# A two-helix minibinder against a bacterial ABM domain-containing protein

The surface covered by this binder is a short, mostly helical stretch of a bacterial ABM domain-containing protein. Like many exposed helices, it presents a mixture of nonpolar, polar and charged side chains.

Target sequence: MYIVNVPIQIKEGFKEQFVAGIKENASHAQNDESGCLQFNVIQDSNDSNRIWVYEVYKDEAAFAAHQQSPHYLKFRGMSDEWRADTSAQGAGRGCANIWPPDDDWS

Starting binder, 73 residues: GLAEAKARYDRTLRRFFRATAAFTGRIDYIKSLGGPPSESEQRTYDRLLAEFFKATAEYDAADAVYQAELAKQ

The predicted pose of the binder on its target:
Amino acid sequence: MYIVNVPIQIKEGFKEQFVAGIKENASHAQNDESGCLQFNVIQDSNDSNRIWVYEVYKDEAAFAAHQQSPHYLKFRGMSDEWRADTSAQGAGRGCANIWPPDDDWS
Amino acid sequence: GLAEAKARYDRTLRRFFRATAAFTGRIDYIKSLGGPPSESEQRTYDRLLAEFFKATAEYDAADAVYQAELAKQ
Repeated sequence: MYIVNVPIQIKEGFKEQFVAGIKENASHAQNDESGCLQFNVIQDSNDSNRIWVYEVYKDEAAFAAHQQSPHYLKFRGMSDEWRADTSAQGAGRGCANIWPPDDDWS
Repeated sequence: GLAEAKARYDRTLRRFFRATAAFTGRIDYIKSLGGPPSESEQRTYDRLLAEFFKATAEYDAADAVYQAELAKQ
């Protein structure tokens, strides 16, 4: 499995737009991409403008296909204005699953 | 009809991918700078953002018509 587990800081005043946009992207990923096994959008209870995306792909090629999809590209293009600056780029991208074993995931 | 809707969908999809590649490449370029973009760099970003939104709207509209024609089959 190829796992993406990254934080995103939403710019003040853009939470509604960002959440609506990422939910649309997540829905298309789950419904239209056989290689997307899980796509969770998680809000920090201590900061409503901080979210985490937890994405599980069959392999790295499946993640690359997600990044070339119309729904991802639409979201990436629209959401650039909604993100606060962050230096967390690359962290949590390309993680491997250690436990539970891959075969126990369904 | 279906053939006309498919042709518009194909054309707008190509324009959408081209506009998206230009704009996301511009986002990456701006992030690679060691400081804020110049006025010229900002104007290019703004133009590519506007082209991206226009291409997206045209693709979304063409896709909706094409899906409606497919559903008639």

All structures and binding outcomes here were computed, and none has been checked by experiment. Each trial mutated the best design so far, and mutations were carried forward only if the variant ranked higher.

## Side chains along the two binder helices

Trial 1 made F16W in the binder's first helix. The starting design could not be placed reliably on the target, so Phe16, like every other binder residue, had no assignable contacts. In a word, the prediction for F16W was worse. The variant's placement was also uncertain, leaving no structural explanation for the effect of the larger ring.

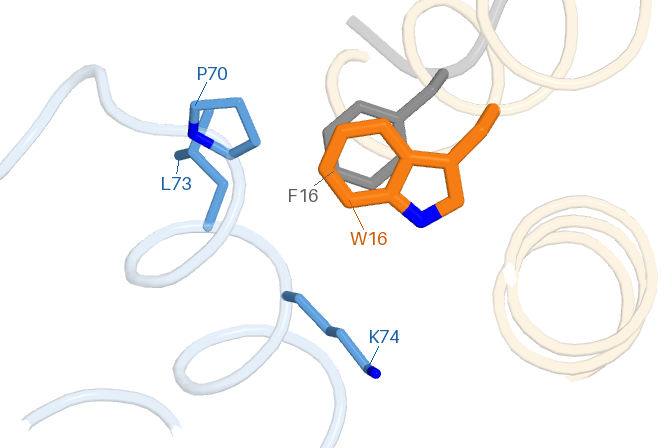
F16W with the old side chain in gray, the new one in orange, and target Pro70, Leu73 and Lys74 in blue. The close-ups each come from a single predicted structure, whose polar contacts are dashed; the text follows the consensus of the predictions, so the two can differ.

Trial 2, T20W, replaced the small Thr20, one turn further along, with the bulkiest amino acid. Introducing it lowered predicted binding. No dependable pose emerged, so the idea that tryptophan was too large here remained a guess.

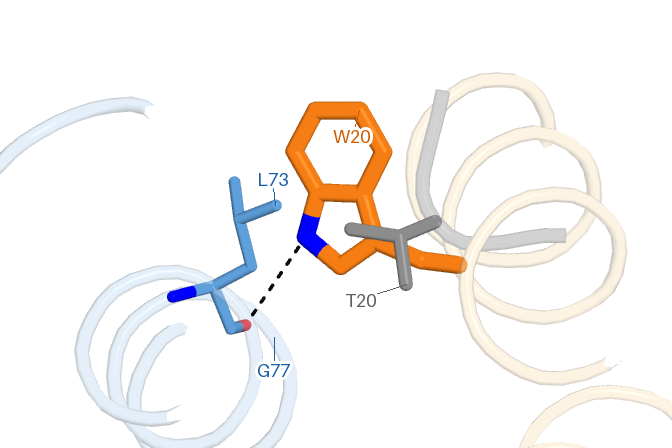
T20W with target Leu73 and Gly77.

Trial 3 moved to the second helix with T56D, at a threonine whose partners were unknown. The modelling indicated impaired binding, again without a settled pose. Aspartate is costly to bury and a poor fit for the middle of a helix, and either property might have contributed.

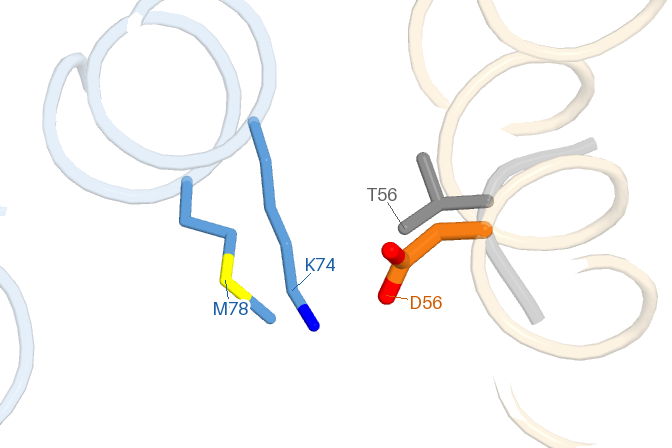
T56D with target Lys74 and Met78.

Trial 4, F16Y, added a hydroxyl to the ring of binder Phe16. Of the two designs, the start was the better predicted binder. Tyr16 had no reliable contacts, but the failure of both larger aromatics suggested that this position favored the plain phenyl ring.

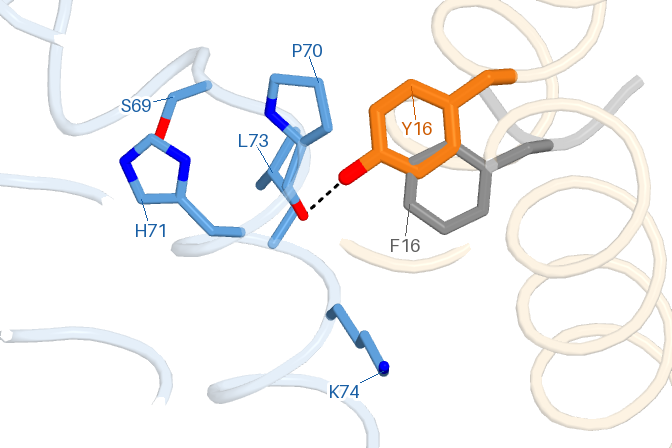
F16Y with target Ser69, Pro70, His71, Leu73 and Lys74.

Trial 5 was I27Y, exchanging a branched aliphatic side chain for an aromatic one late in the first helix. Its computed consequence was weaker binding. The complex stayed too uncertain to show why.

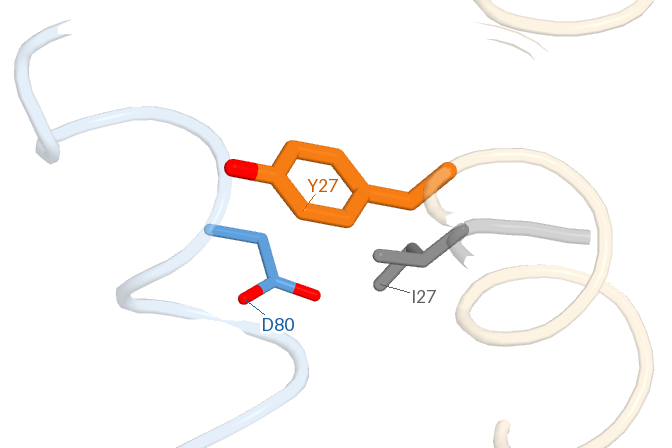
I27Y with target Asp80.

Trial 6, D60Y, removed the negative charge of Asp60 from the binder's second helix. The one-word verdict on predicted binding was worse. The charge may have been useful or the ring awkward, and without a trustworthy pose the two could not be told apart.

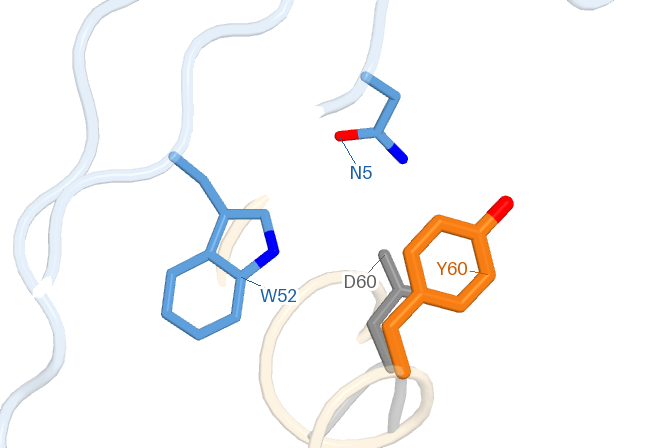
D60Y with target Asn5 and Trp52, the old binder superimposed on the new pose.

Trial 7 changed two threonines on successive turns of the first helix, T20R/T24S. The calculation returned poorer binding and no clear placement. A long, charged side chain had arrived just as a nearby methyl group left, so neither mutation could be blamed alone.

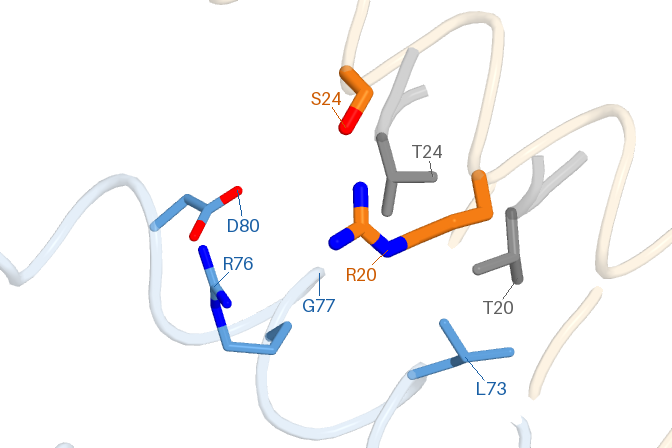
T20R/T24S with target Leu73, Arg76, Gly77 and Asp80.

Trial 8, F52Q, put a polar amide in place of the Phe52 ring on the binder's second helix. Between this variant and the start, the prediction favored the start, which remained the best design so far. Loss of nonpolar surface was a plausible cause, though there were no firm contacts to support it.

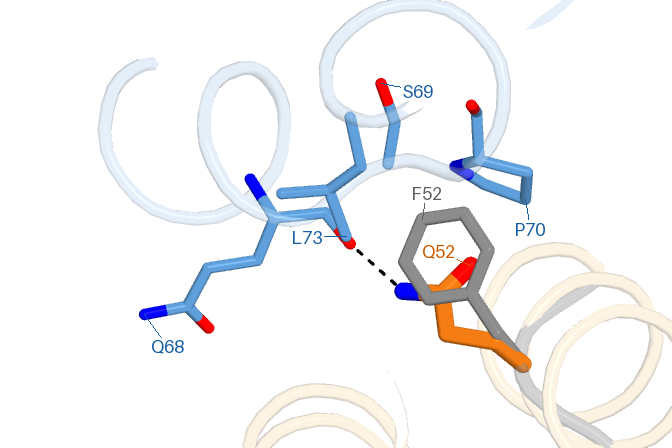
F52Q with target Gln68, Ser69, Pro70 and Leu73, the old binder superimposed on the new pose.

Trial 9, F17Y, added a hydroxyl to Phe17, a first-helix residue with no defined partners. Introducing it raised predicted binding, and the mutation was kept. The binder now took a well-defined position, with its Tyr17 hydrogen bonded to the backbone of target Gln68 and resting against target Pro70 and Leu73.

Phenylalanine cannot make that bond. Nonpolar surfaces can meet in many orientations, whereas a hydrogen bond needs a particular geometry, so the hydroxyl probably helped select one arrangement. The same substitution had fared worse at position 16, a reminder that neighbors in a helix point about 100 degrees apart.

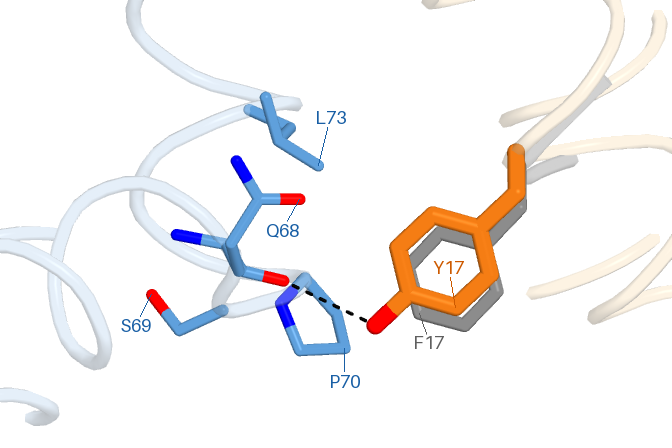
F17Y with target Gln68, Ser69, Pro70 and Leu73.

## Aromatic rings against the target helix

Trial 10 made F53Y in the second helix, where binder Phe53 lay against target Met78. The modelling indicated improved binding, and Tyr53 was carried forward alongside Tyr17. The new ring touched the same methionine and showed no hydrogen bond to the target, so the contacts did not explain the gain.

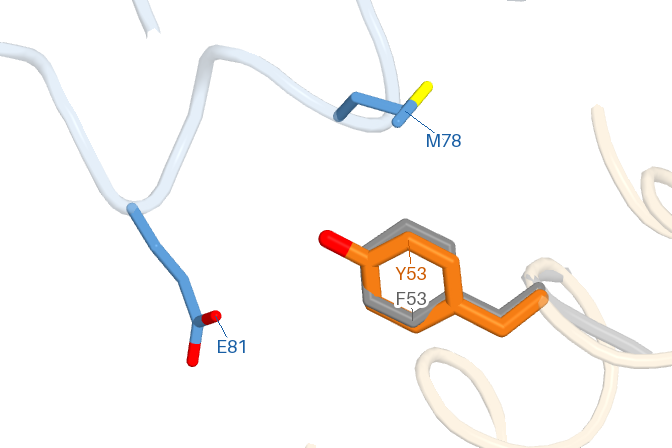
F53Y with target Met78 and Glu81.

Trial 11, F23A/Y53N, changed a ring on each binder helix. Phe23 had covered target Gly77, and Tyr53 had met target Met78. Of the two designs, the best so far was by far the better predicted binder, and the variant lost its defined pose. Glycine leaves a hollow on a helix that a ring can fill, and methionine molds well to aromatic faces. Alanine and asparagine were probably too small to supply that packing, although their separate effects were unknown.

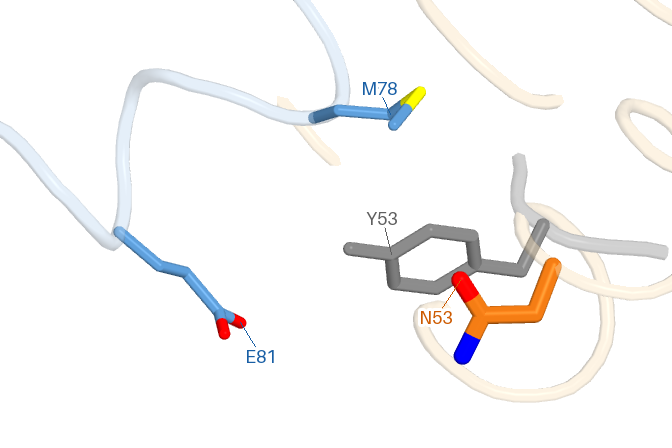
Y53N with target Met78 and Glu81.

Trial 12 made F16W/Y17L in the first helix. Binder Phe16 had nestled among target Pro70, Leu73 and Lys74, while Tyr17 bonded to the target's Gln68 backbone and touched its Leu73. The computed consequence was much weaker binding, and the binder could no longer be placed with confidence. Leucine's side chain cannot hydrogen bond, which likely mattered, but F16W had already been unfavorable alone and may have shared the blame.

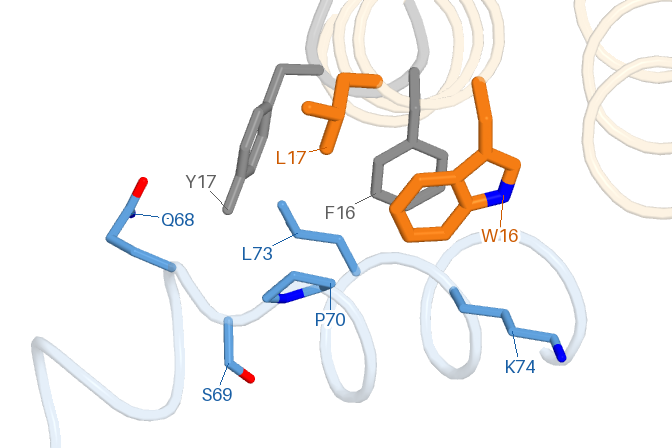
F16W/Y17L with target Gln68, Ser69, Pro70, Leu73 and Lys74.

## The charged edge and the nonpolar patch beside it

Trial 13 was L49R, at a second-helix leucine that only grazed target Glu81. In a word, predicted binding was better, and Arg49 joined the two retained tyrosines. It formed a salt bridge with Glu81. Leucine has little to offer a carboxylate, so arginine's reach and positive charge probably accounted for the gain.

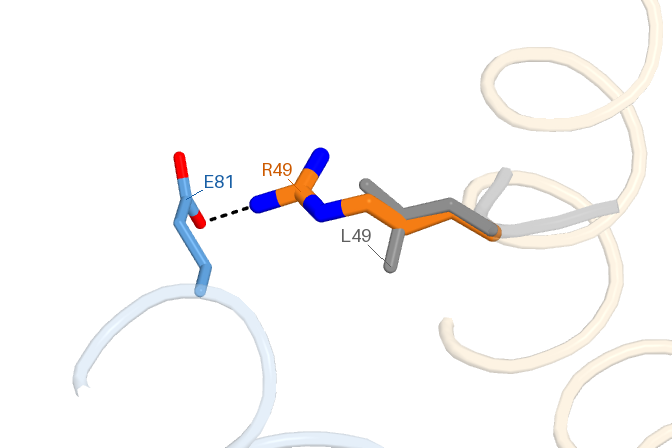
L49R with target Glu81.

Trial 14, F16G, removed the first-helix side chain that sat against target Pro70, Leu73 and Lys74. Introducing glycine sharply lowered predicted binding, and the variant was dropped. Gly16 made no consistent contact with the target. Elsewhere, binder Tyr45 lost a hydrogen bond to target Asp80, while binder Arg49 gained packing against target Glu81. The missing ring probably left a gap in the interface, and glycine's flexibility may also have loosened the helix.

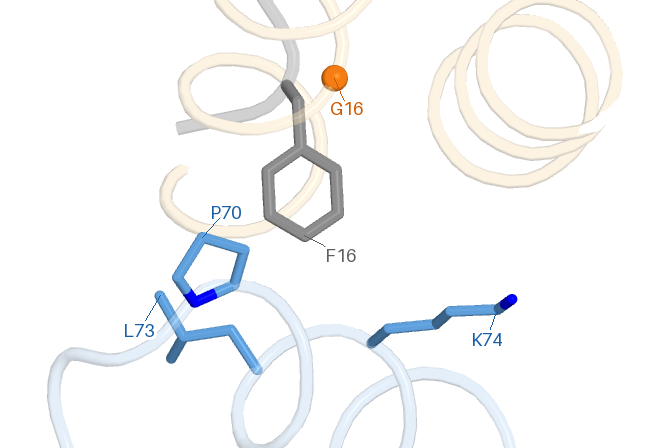
F16G with target Pro70, Leu73 and Lys74.

Trial 15 made T24D in the first helix, where binder Thr24 leaned on target Arg76. The calculation returned impaired binding, so threonine stayed. Yet Asp24 kept the packing and added a salt bridge to Arg76, and binder Arg49 also gained packing against target Glu81.

The contacts alone therefore did not explain the result. Perhaps the bridge failed to repay the cost of stripping water from the aspartate, or the new charge repelled binder Asp28 one turn away. An added salt bridge is only one part of a mutation's balance of costs and gains.

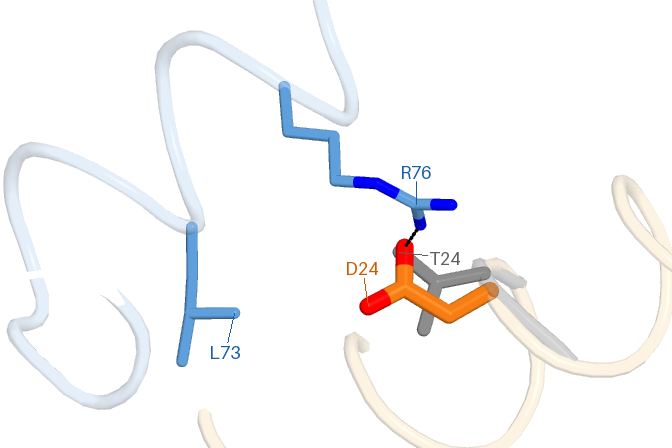
T24D with target Leu73 and Arg76.

## Around target Met78, Leu73 and Gln68

Trial 16, Y53F, took the hydroxyl back off the second-helix ring touching target Met78, this time with Arg49 present. Of the two versions, the one with tyrosine was the better predicted binder and was retained. Phe53 still met Met78, and binder Arg49 picked up packing against target Glu81. The preference for tyrosine had now appeared in two backgrounds, with no contact to account for it in either.

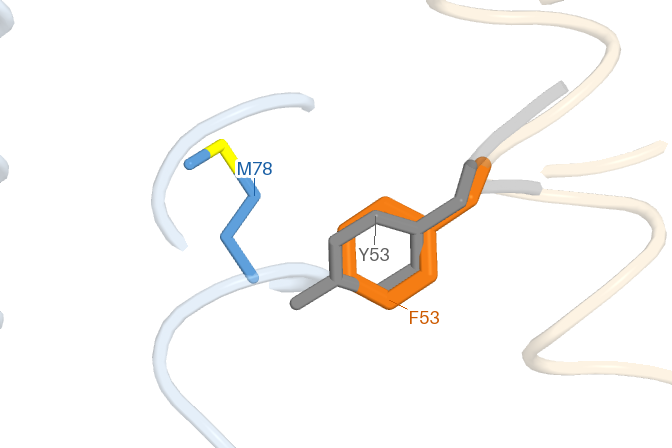
Y53F with target Met78.

Trial 17 changed neighbors in the first helix, T20V/A21Y. Binder Thr20 had touched target Leu73, while Ala21 had no lasting contact with the target. The computed consequence was stronger binding, and both mutations were kept. Val20 still met Leu73, and Tyr21 packed against the same leucine while hydrogen bonding to target Gln68.

Valine resembles threonine with a methyl in place of the hydroxyl, which may have suited the leucine without the bulk of the tryptophan or arginine tried earlier. Tyrosine appeared to widen the interface. Neither mutation was tried alone, so the credit belonged to the pair.

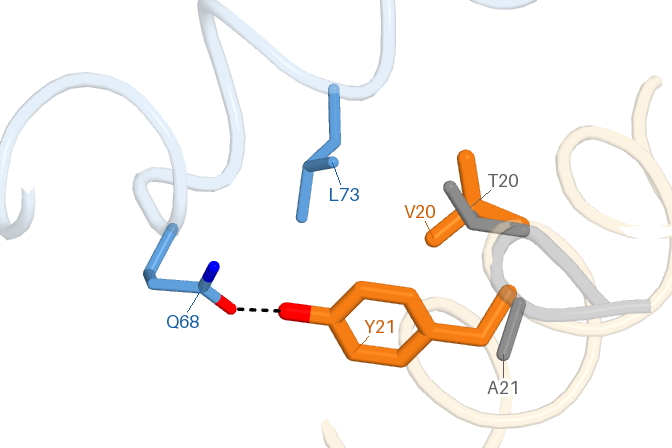
T20V/A21Y with target Gln68 and Leu73.

## The whole interface

The best design overall came from trial 17 and carried F17Y/T20V/A21Y/L49R/F53Y. It had a confidently modelled interface and was predicted to bind far better than the start.

Final sequence: GLAEAKARYDRTLRRFYRAVYAFTGRIDYIKSLGGPPSESEQRTYDRLRAEFYKATAEYDAADAVYQAELAKQ

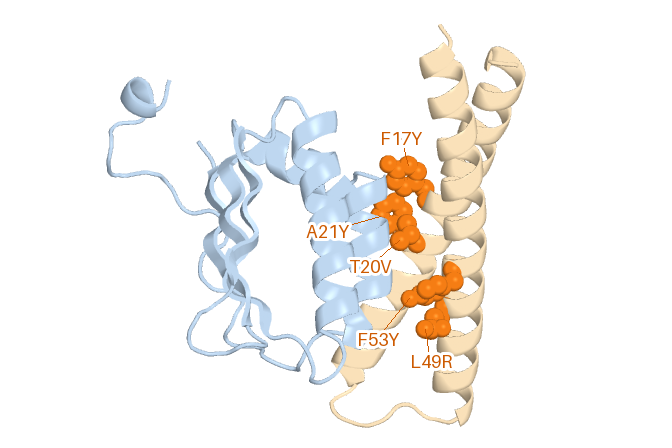
The final complex, with the target in pale blue, the binder in pale orange, and side chains that differ from the start as orange spheres.

The predictions favored a binder that covered the target helix with aromatic rings. Binder Phe16 lay against target Pro70, Leu73 and Lys74, and outranked tryptophan, tyrosine and glycine. Binder Phe23 covered target Gly77, Phe52 spanned the target's Lys74, Gly77 and Met78, and position 53 preferred tyrosine beside that methionine. Tyr17 and Tyr21 each combined packing on target Leu73 with a hydrogen bond to target Gln68. Binder Leu13, Val20, Thr24, Ile27, Thr56 and Tyr59 completed the packing.

Around this center, the favored design matched the target's charges, pairing binder Asp28, Lys31, Arg49 and Asp60 with target Arg76, Asp80, Glu81 and Lys74, respectively. Positions 28 and 31 were never varied, so their value rested on the modelled contacts alone.

The predictions argued against stripping away the interface rings, placing large aromatics at binder positions 20, 27 or 60, and replacing Thr24 or Thr56 with aspartate, even beside a positive charge. They favored phenylalanine on the central surface, tyrosine within reach of target Gln68, compact uncharged side chains between the rings, and complementary charges at the rim.